A binder for the helix-turn-helix type 11 domain-containing protein of Acinetobacter faced a surface of mixed chemistry. Nonpolar and aromatic side chains lay among charged ones, across several helices and a C-terminal tail. Covering nonpolar groups generally favors association, whereas taking water away from a charge is costly unless a partner replaces it. The structures and binding effects described here were all computed, and none was measured.

Target sequence: MKDLHDDKTLDWVGMPKGHVAIFERMLTVLLVIKETPIATNAEVQKVINVSTRTAQRYTSQLESAGYIKRKVCSYSDEHRFFLTDKAKELFKVTL

Starting minibinder, 75 residues: SSKKERERRNREMALDFALVFFRFLRRYSGPRFKKKSRRRARRVFKDLAIDLFGGSEKTAERGWRIYMRMYEAAQ

Modelled complex:
Amino acid sequence: MKDLHDDKTLDWVGMPKGHVAIFERMLTVLLVIKETPIATNAEVQKVINVSTRTAQRYTSQLESAGYIKRKVCSYSDEHRFFLTDKAKELFKVTL
Amino acid sequence: SSKKERERRNREMALDFALVFFRFLRRYSGPRFKKKSRRRARRVFKDLAIDLFGGSEKTAERGWRIYMRMYEAAQ
């Protein structure tokens, strides 16, 4: 068996607790961006209590999937994140 | 054999996804689920499962059905 198949299995089947935590953190990132006027990677990192690299990985994955966009702030090298219409649908299912 | 194993893995993935979605909505929207939001919630759920975790349409639909059973049991 290839290590790639074992790695994917561990990500989805063999390690359900870690898998669940990652997915929950991604949804929490969307919530942070929704509720924070100027949402940067620092704000995301602060709320979900992860490394800078991990926060950048989550935001990159969400951007790649079409849930967020980023723009460069005029006064810093930090990117500011915005929800796309696709992500806003998640928050229309709440009470 | 391998088909049986694949179906088990698909059901486990669908269950994990349903649990995460259920926990998230209850935490950030409360225990009640608006009936008229059901179609939107189904679309959002399936899109998330496919887009972020590579689930098939079949697995995403299975996960949605599991989520709905949990939701109905919690009423």

The starting design met the target with two helices and the loop between them. Each design was made from, and compared with, the best one up to that point, called the current lead.

With glutamine in place of Tyr28, the complex was predicted to be about as tight as with the starting design. The tyrosine, on the binder's first helix, had rested against the target's Leu31. Glutamine kept that contact and also reached the target's Thr94, suggesting that an aromatic ring was dispensable here. The starting design remained the current lead.

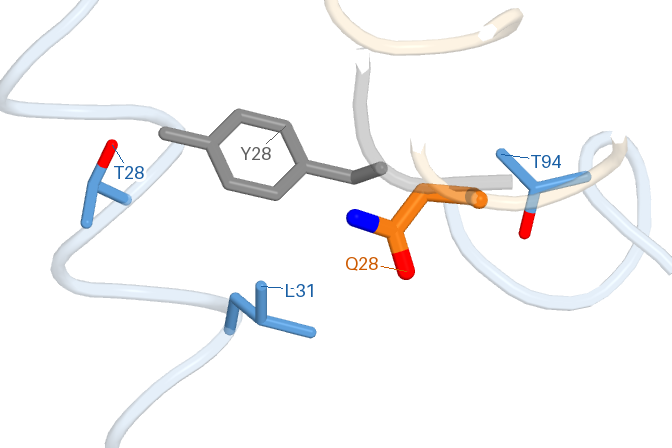
Glutamine (orange) in place of the binder's Tyr28 (gray), with target residues Thr28, Leu31 and Thr94 in blue. The close-ups each come from a single predicted structure, whose polar contacts are dashed; the text counts only contacts that most of the models share.

Predicted binding with leucine in place of Asp51 fell far behind that of the current lead. From the second helix, the aspartate had formed a salt bridge with the target's Lys86 and a hydrogen bond to its Tyr67. A leucine side chain can make neither, which may explain why the variant could not be placed reliably on the target.

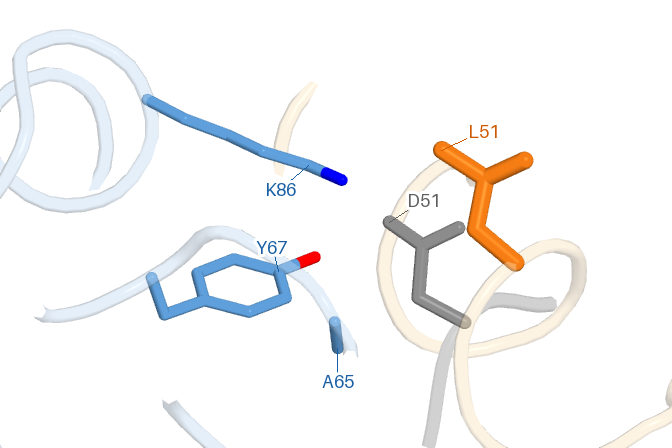
Leucine in place of Asp51, laid onto the earlier pose, near the target's Ala65, Tyr67 and Lys86.

With tryptophan in place of Phe33 and threonine in place of Leu52, the binder showed a large loss in computed affinity. No dependable bound arrangement emerged. The binder's Phe33, in the loop, had only grazed the target's Val93, while its Leu52, on the second helix, had nestled among the target's Met26, Leu62 and Tyr67. A short, polar threonine seemed the likelier culprit, but this design could not separate the substitutions.

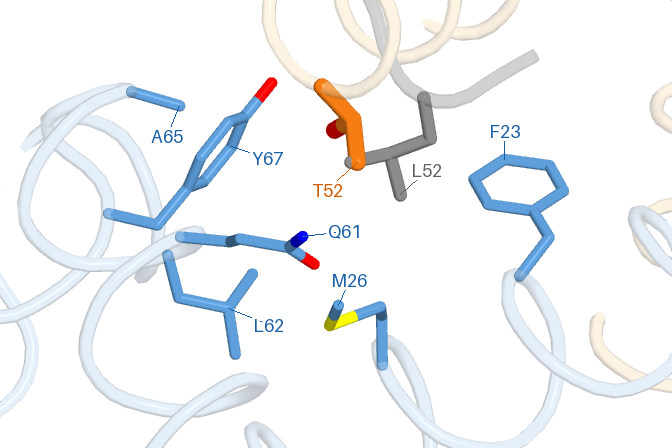
Threonine in place of Leu52, among target residues including Met26, Leu62 and Tyr67.

Tyrosine in place of Phe24, together with tryptophan in place of Asp51, sent predicted affinity sharply down. The binder's Phe24, on the first helix, had lain against the target's Leu27 and Leu90, where an added hydroxyl might lack a partner. Tryptophan removed the charge that had paired with the target's Lys86. Either could have done the damage, and the variant's position was too uncertain to show which.

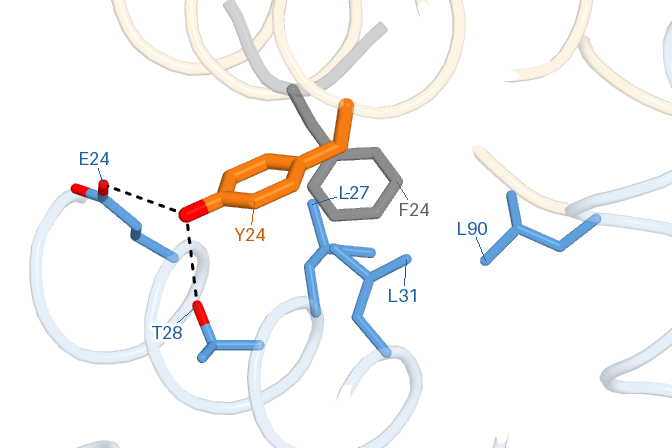
Tyrosine in place of Phe24, with target residues including Leu27, Leu31 and Leu90.

The complex with serine in place of Leu52 was predicted to be far looser than with the current lead. It had no well-defined geometry, and this time the loss could be assigned to one position. Serine is small and polar, so it probably could not cover the target's Met26, Leu62 and Tyr67 as leucine had.

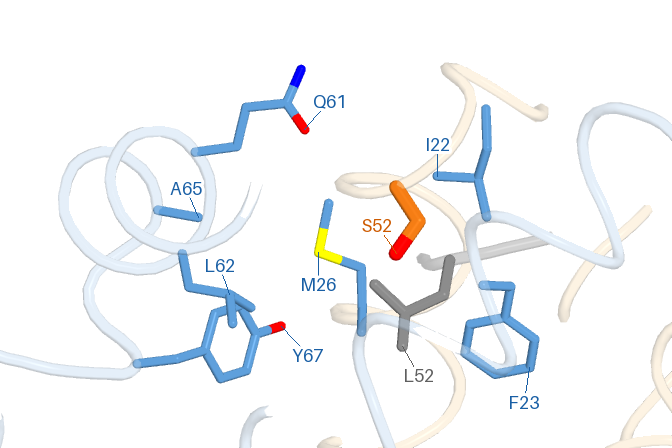
Serine in place of Leu52, with target residues including Met26, Leu62 and Tyr67.

Modelled binding with leucine in place of Phe24 trailed that of the current lead by a wide margin. Although the side chain stayed nonpolar, no trustworthy complex resulted. Hydrophobicity alone was apparently insufficient, and the space beside the target's Leu27 and Leu90 seemed to need the size or flat shape of the phenyl ring.

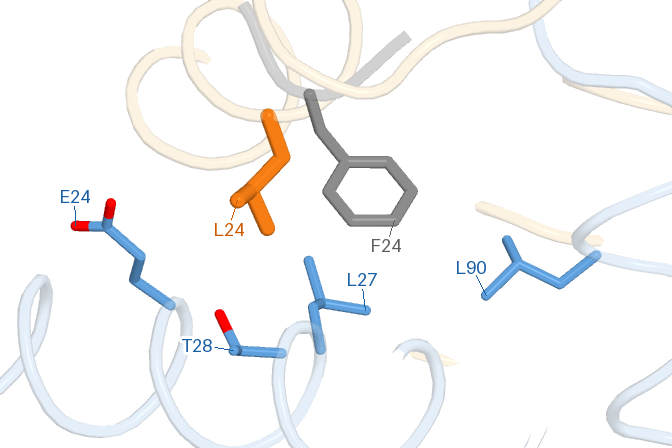
Leucine in place of Phe24, beside the target's Glu24, Leu27, Thr28 and Leu90.

With arginine in place of Leu15, the binder showed a large gain in predicted affinity. Neither side chain at this first-helix position made a lasting contact with the target, so direct contacts did not explain the result. Elsewhere, the binder's Asp16 and Tyr28 gained hydrogen bonds to the target's His19 and Lys34, respectively, and the binder's Arg40 settled against the target's Glu89. A salt bridge between the binder's Arg27 and the target's Glu24 was lost. Arginine may have acted indirectly, through how the helix sat. This design became the current lead.

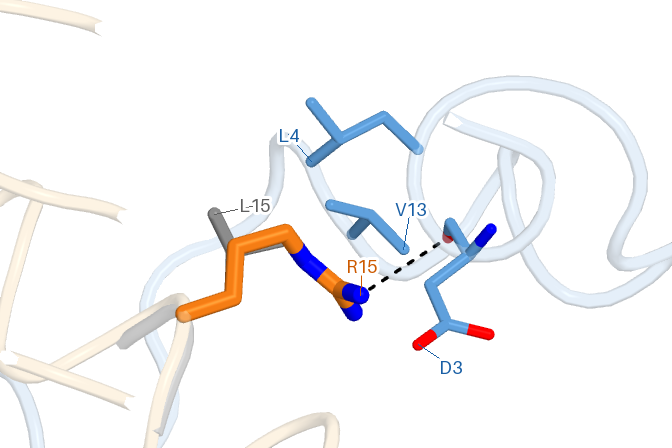
Arginine in place of Leu15, with the old binder laid onto the new pose and the target's Asp3, Leu4 and Val13 drawn.

Arginine in place of Leu52 lowered computed affinity steeply and left no reliable placement. Arginine has ample length, but its charge would be costly to bury among the target's Met26, Leu62 and Tyr67. Taken with the serine and threonine designs, this suggested a need for nonpolar bulk at that position.

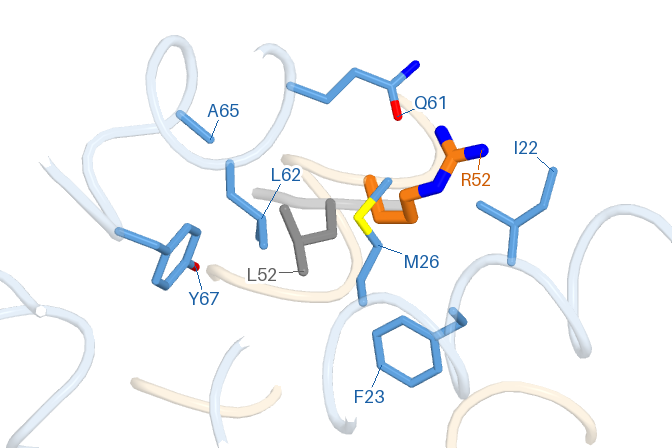
Arginine in place of Leu52, amid target residues including Met26, Leu62 and Tyr67.

With tyrosine in place of Asp16 and leucine in place of Arg40, the complex was expected to be much looser than with the current lead. Tyrosine still touched the target's Val20 but lost the hydrogen bond to its His19. Leucine, on the second helix, still lay against the target's Glu89, Lys92 and Val93 but could not form the salt bridge to Glu89, which the binder's Arg43 took up. The binder's Met13 and Lys34 also lost contact with the target's His19 and Leu95, respectively. The retained packing apparently could not replace the polar pairings, though neither substitution was tested alone.

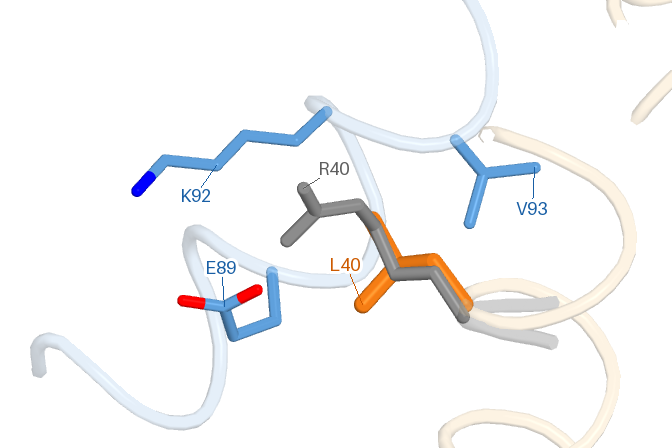
Leucine in place of Arg40, with the old binder laid onto the new pose, beside the target's Glu89, Lys92 and Val93.

Predicted binding with arginine in place of Lys34 and leucine in place of Lys35 surpassed that of the current lead. Both sat in the binder's loop, beside the target's tail. Arginine kept the lysine's contact with the target's Leu95 and added a hydrogen bond between their backbones, while leucine merely brushed a tail that its predecessor had not steadily touched. The binder's Leu25, Ser29 and Phe33 gained interactions with the target's Thr94, although its Ser37 and Arg40 gave up some packing. Because a backbone bond does not involve the side chain, the pair may have worked by reshaping the loop. Both substitutions were carried forward.

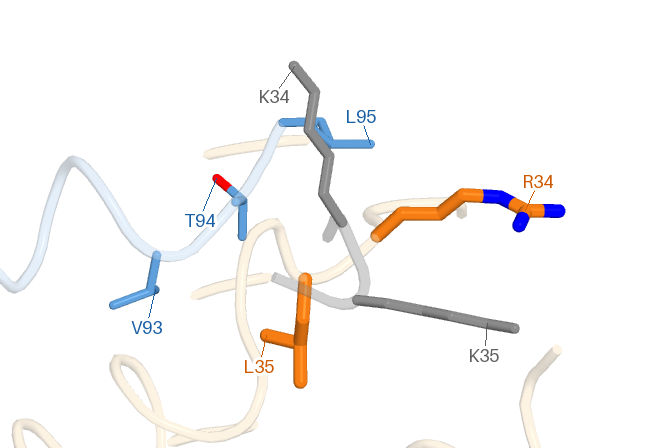
Arginine and leucine in place of Lys34 and Lys35, with the old binder laid onto the new pose, along the target's Val93, Thr94 and Leu95.

With serine in place of Gly54 and leucine in place of Gly55, computed affinity was on a par with the current lead. These glycines, just beyond the second helix, had skimmed the target around Asp11 and Trp12, and neither replacement found a steady partner. A new salt bridge from the binder's Glu12 to the target's Lys17 brought no evident net benefit, and the pair was dropped.

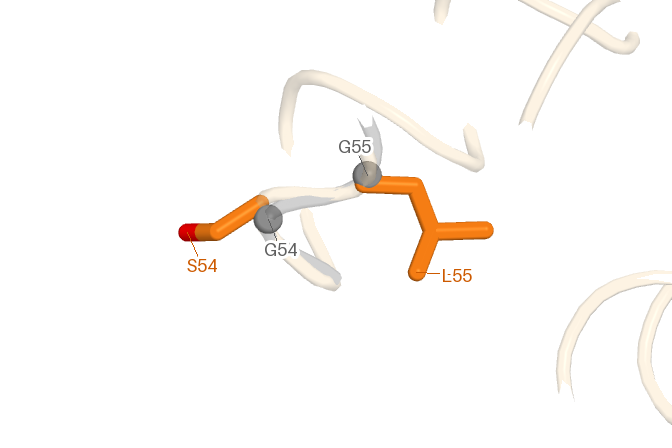
Serine and leucine in place of Gly54 and Gly55, with the old binder laid onto the new pose and no target residue near enough to draw.

Lysine in place of Tyr28 left predicted affinity about level and was not kept. The tyrosine had by now been touching the target's Leu31, Lys34 and Phe91, with a hydrogen bond to that lysine, and its replacement retained only Phe91. The contacts did not explain this tolerance, but it echoed the glutamine design: a well-connected residue need not be an essential one.

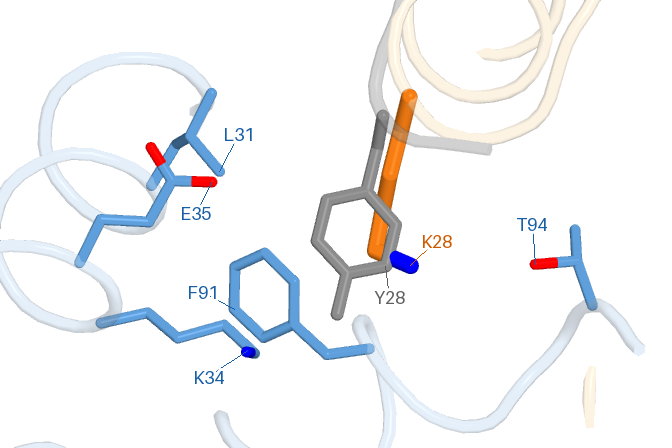
Lysine in place of Tyr28, near target residues including Leu31, Lys34 and Phe91.

The complex with proline in place of Leu25 was modelled as far looser than with the current lead. Leucine had touched the target's Val93 and Thr94, whereas proline reached only Thr94. The binder shifted, and despite some new contacts, its Phe24 parted from the target's Leu31 and Leu90. Proline lacks the backbone amide hydrogen used in helical bonding, so it probably distorted the first helix and displaced this important neighbor.

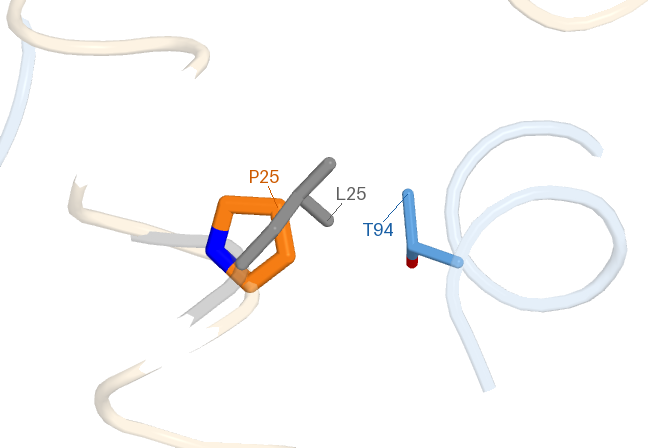
Proline in place of Leu25, with the old binder laid onto the new pose, next to the target's Thr94.

Expected binding with alanine in place of Ser56 resembled that of the current lead, which stood. This loop serine had hydrogen-bonded to the target's Asp11, while alanine made only glancing contact with the target's Lys8 and Asp11. Such bonds may be worth little where water can readily replace them.

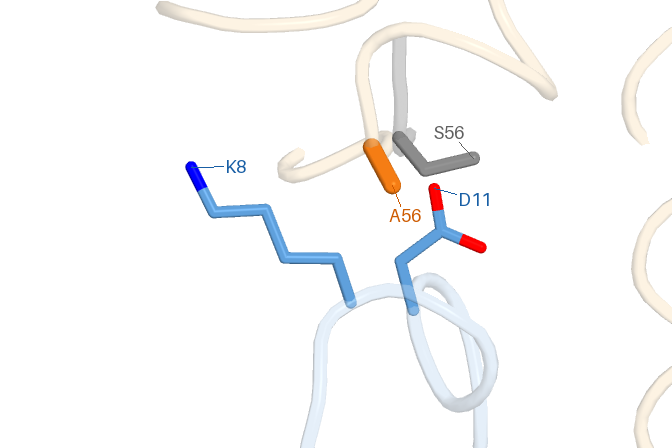
Alanine in place of Ser56, near the target's Lys8 and Asp11.

With methionine in place of Phe17, the binder roughly matched the current lead in predicted affinity. The first-helix ring had leaned on the target's Trp12 and Phe23, and methionine scarcely reached the latter. That packing seemed to contribute little, in contrast to the ring at binder position 24. Phenylalanine was retained.

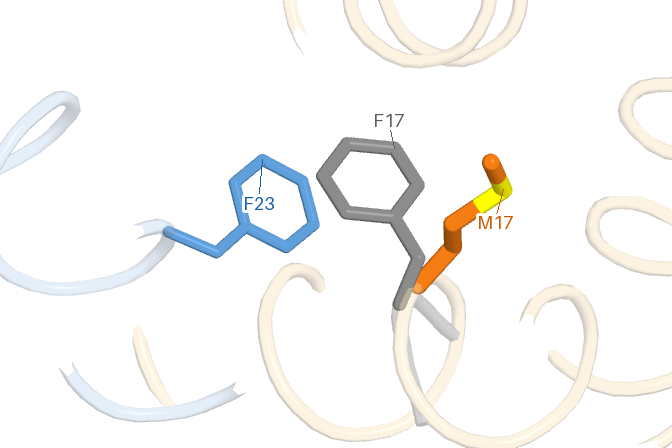
Methionine in place of Phe17, with the old binder laid onto the new pose, beside the target's Phe23.

Phenylalanine in place of Gly55 raised computed affinity. Where glycine had hardly touched the target's Asp11 and Trp12, the new ring lay against its Phe23. The binder shifted as well, bringing its Leu52 against the target's Gln61. Aromatic packing plausibly supplied the gain. Leucine here had found no such contact, although it had been accompanied by a second substitution. This design became the current lead.

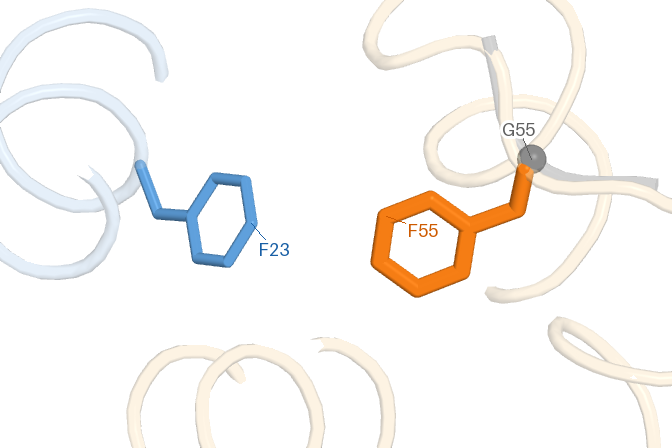
Phenylalanine in place of Gly55, with the old binder laid onto the new pose, beside the target's Phe23.

With tyrosine in place of Met13, the complex was predicted to be about as tight as with the current lead. Methionine, on the first helix, had touched the target's His19 and Phe23. Tyrosine kept His19 but exchanged Phe23 for the target's Met15, hydrogen-bonding to its backbone. The trade appeared even, and methionine stayed.

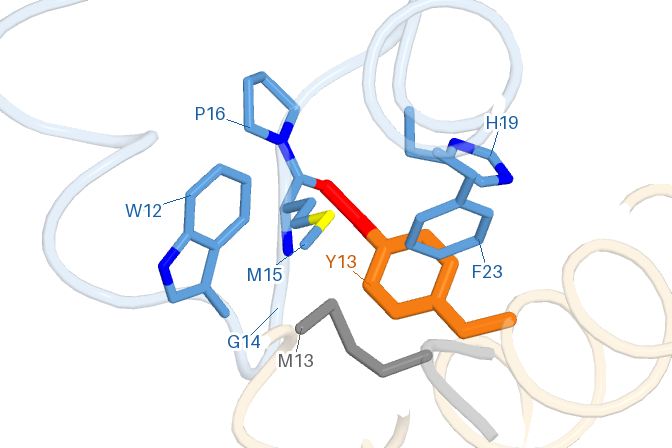
Tyrosine in place of Met13, with target residues including Met15, His19 and Phe23.

Modelled binding with isoleucine in place of Leu35 was similar to that of the current lead. The binder shifted, but both isomers only brushed the target's Val93 and Thr94, and isoleucine lost a faint contact with its Leu95. Branching probably mattered little at so lightly engaged a position, and leucine was kept.

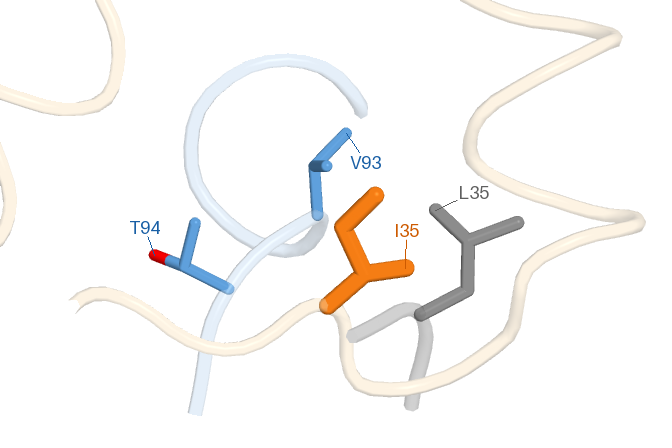
Isoleucine in place of Leu35, near the target's Val93 and Thr94.

The best design overall carried arginine in place of Leu15, arginine in place of Lys34, leucine in place of Lys35 and phenylalanine in place of Gly55. It was predicted to bind far better than the starting design, with a confidently modelled interface.

Final sequence: SSKKERERRNREMARDFALVFFRFLRRYSGPRFRLKSRRRARRVFKDLAIDLFGFSEKTAERGWRIYMRMYEAAQ

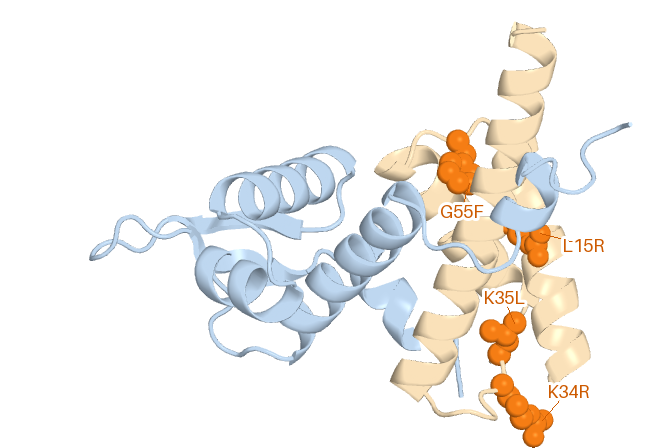
The whole final complex, with the target pale blue, the binder pale orange and the side chains that differ from the start as orange spheres.

The predictions favored a nonpolar center: phenylalanine at binder position 24 against the target's Leu27, Leu31, Leu90 and Phe91, leucine at 52 against its Met26 and Leu62, and phenylalanine at 55 against its Phe23. Around that center they favored aspartate at binder position 51, opposite the target's Lys86. They also favored keeping the binder's Asp16 and Arg40, and placing its Arg34 and Leu35 along the target's tail, although each pair was judged only as a unit. Arginine was strongly preferred to leucine at binder position 15 without any steady contact, while positions 13, 17, 28, 35 and 56 tolerated the alternatives tried. The changes to avoid, by these predictions, were a polar or charged side chain at binder position 52, a smaller aliphatic one at 24, a nonpolar one at 51, and proline within the first helix at 25.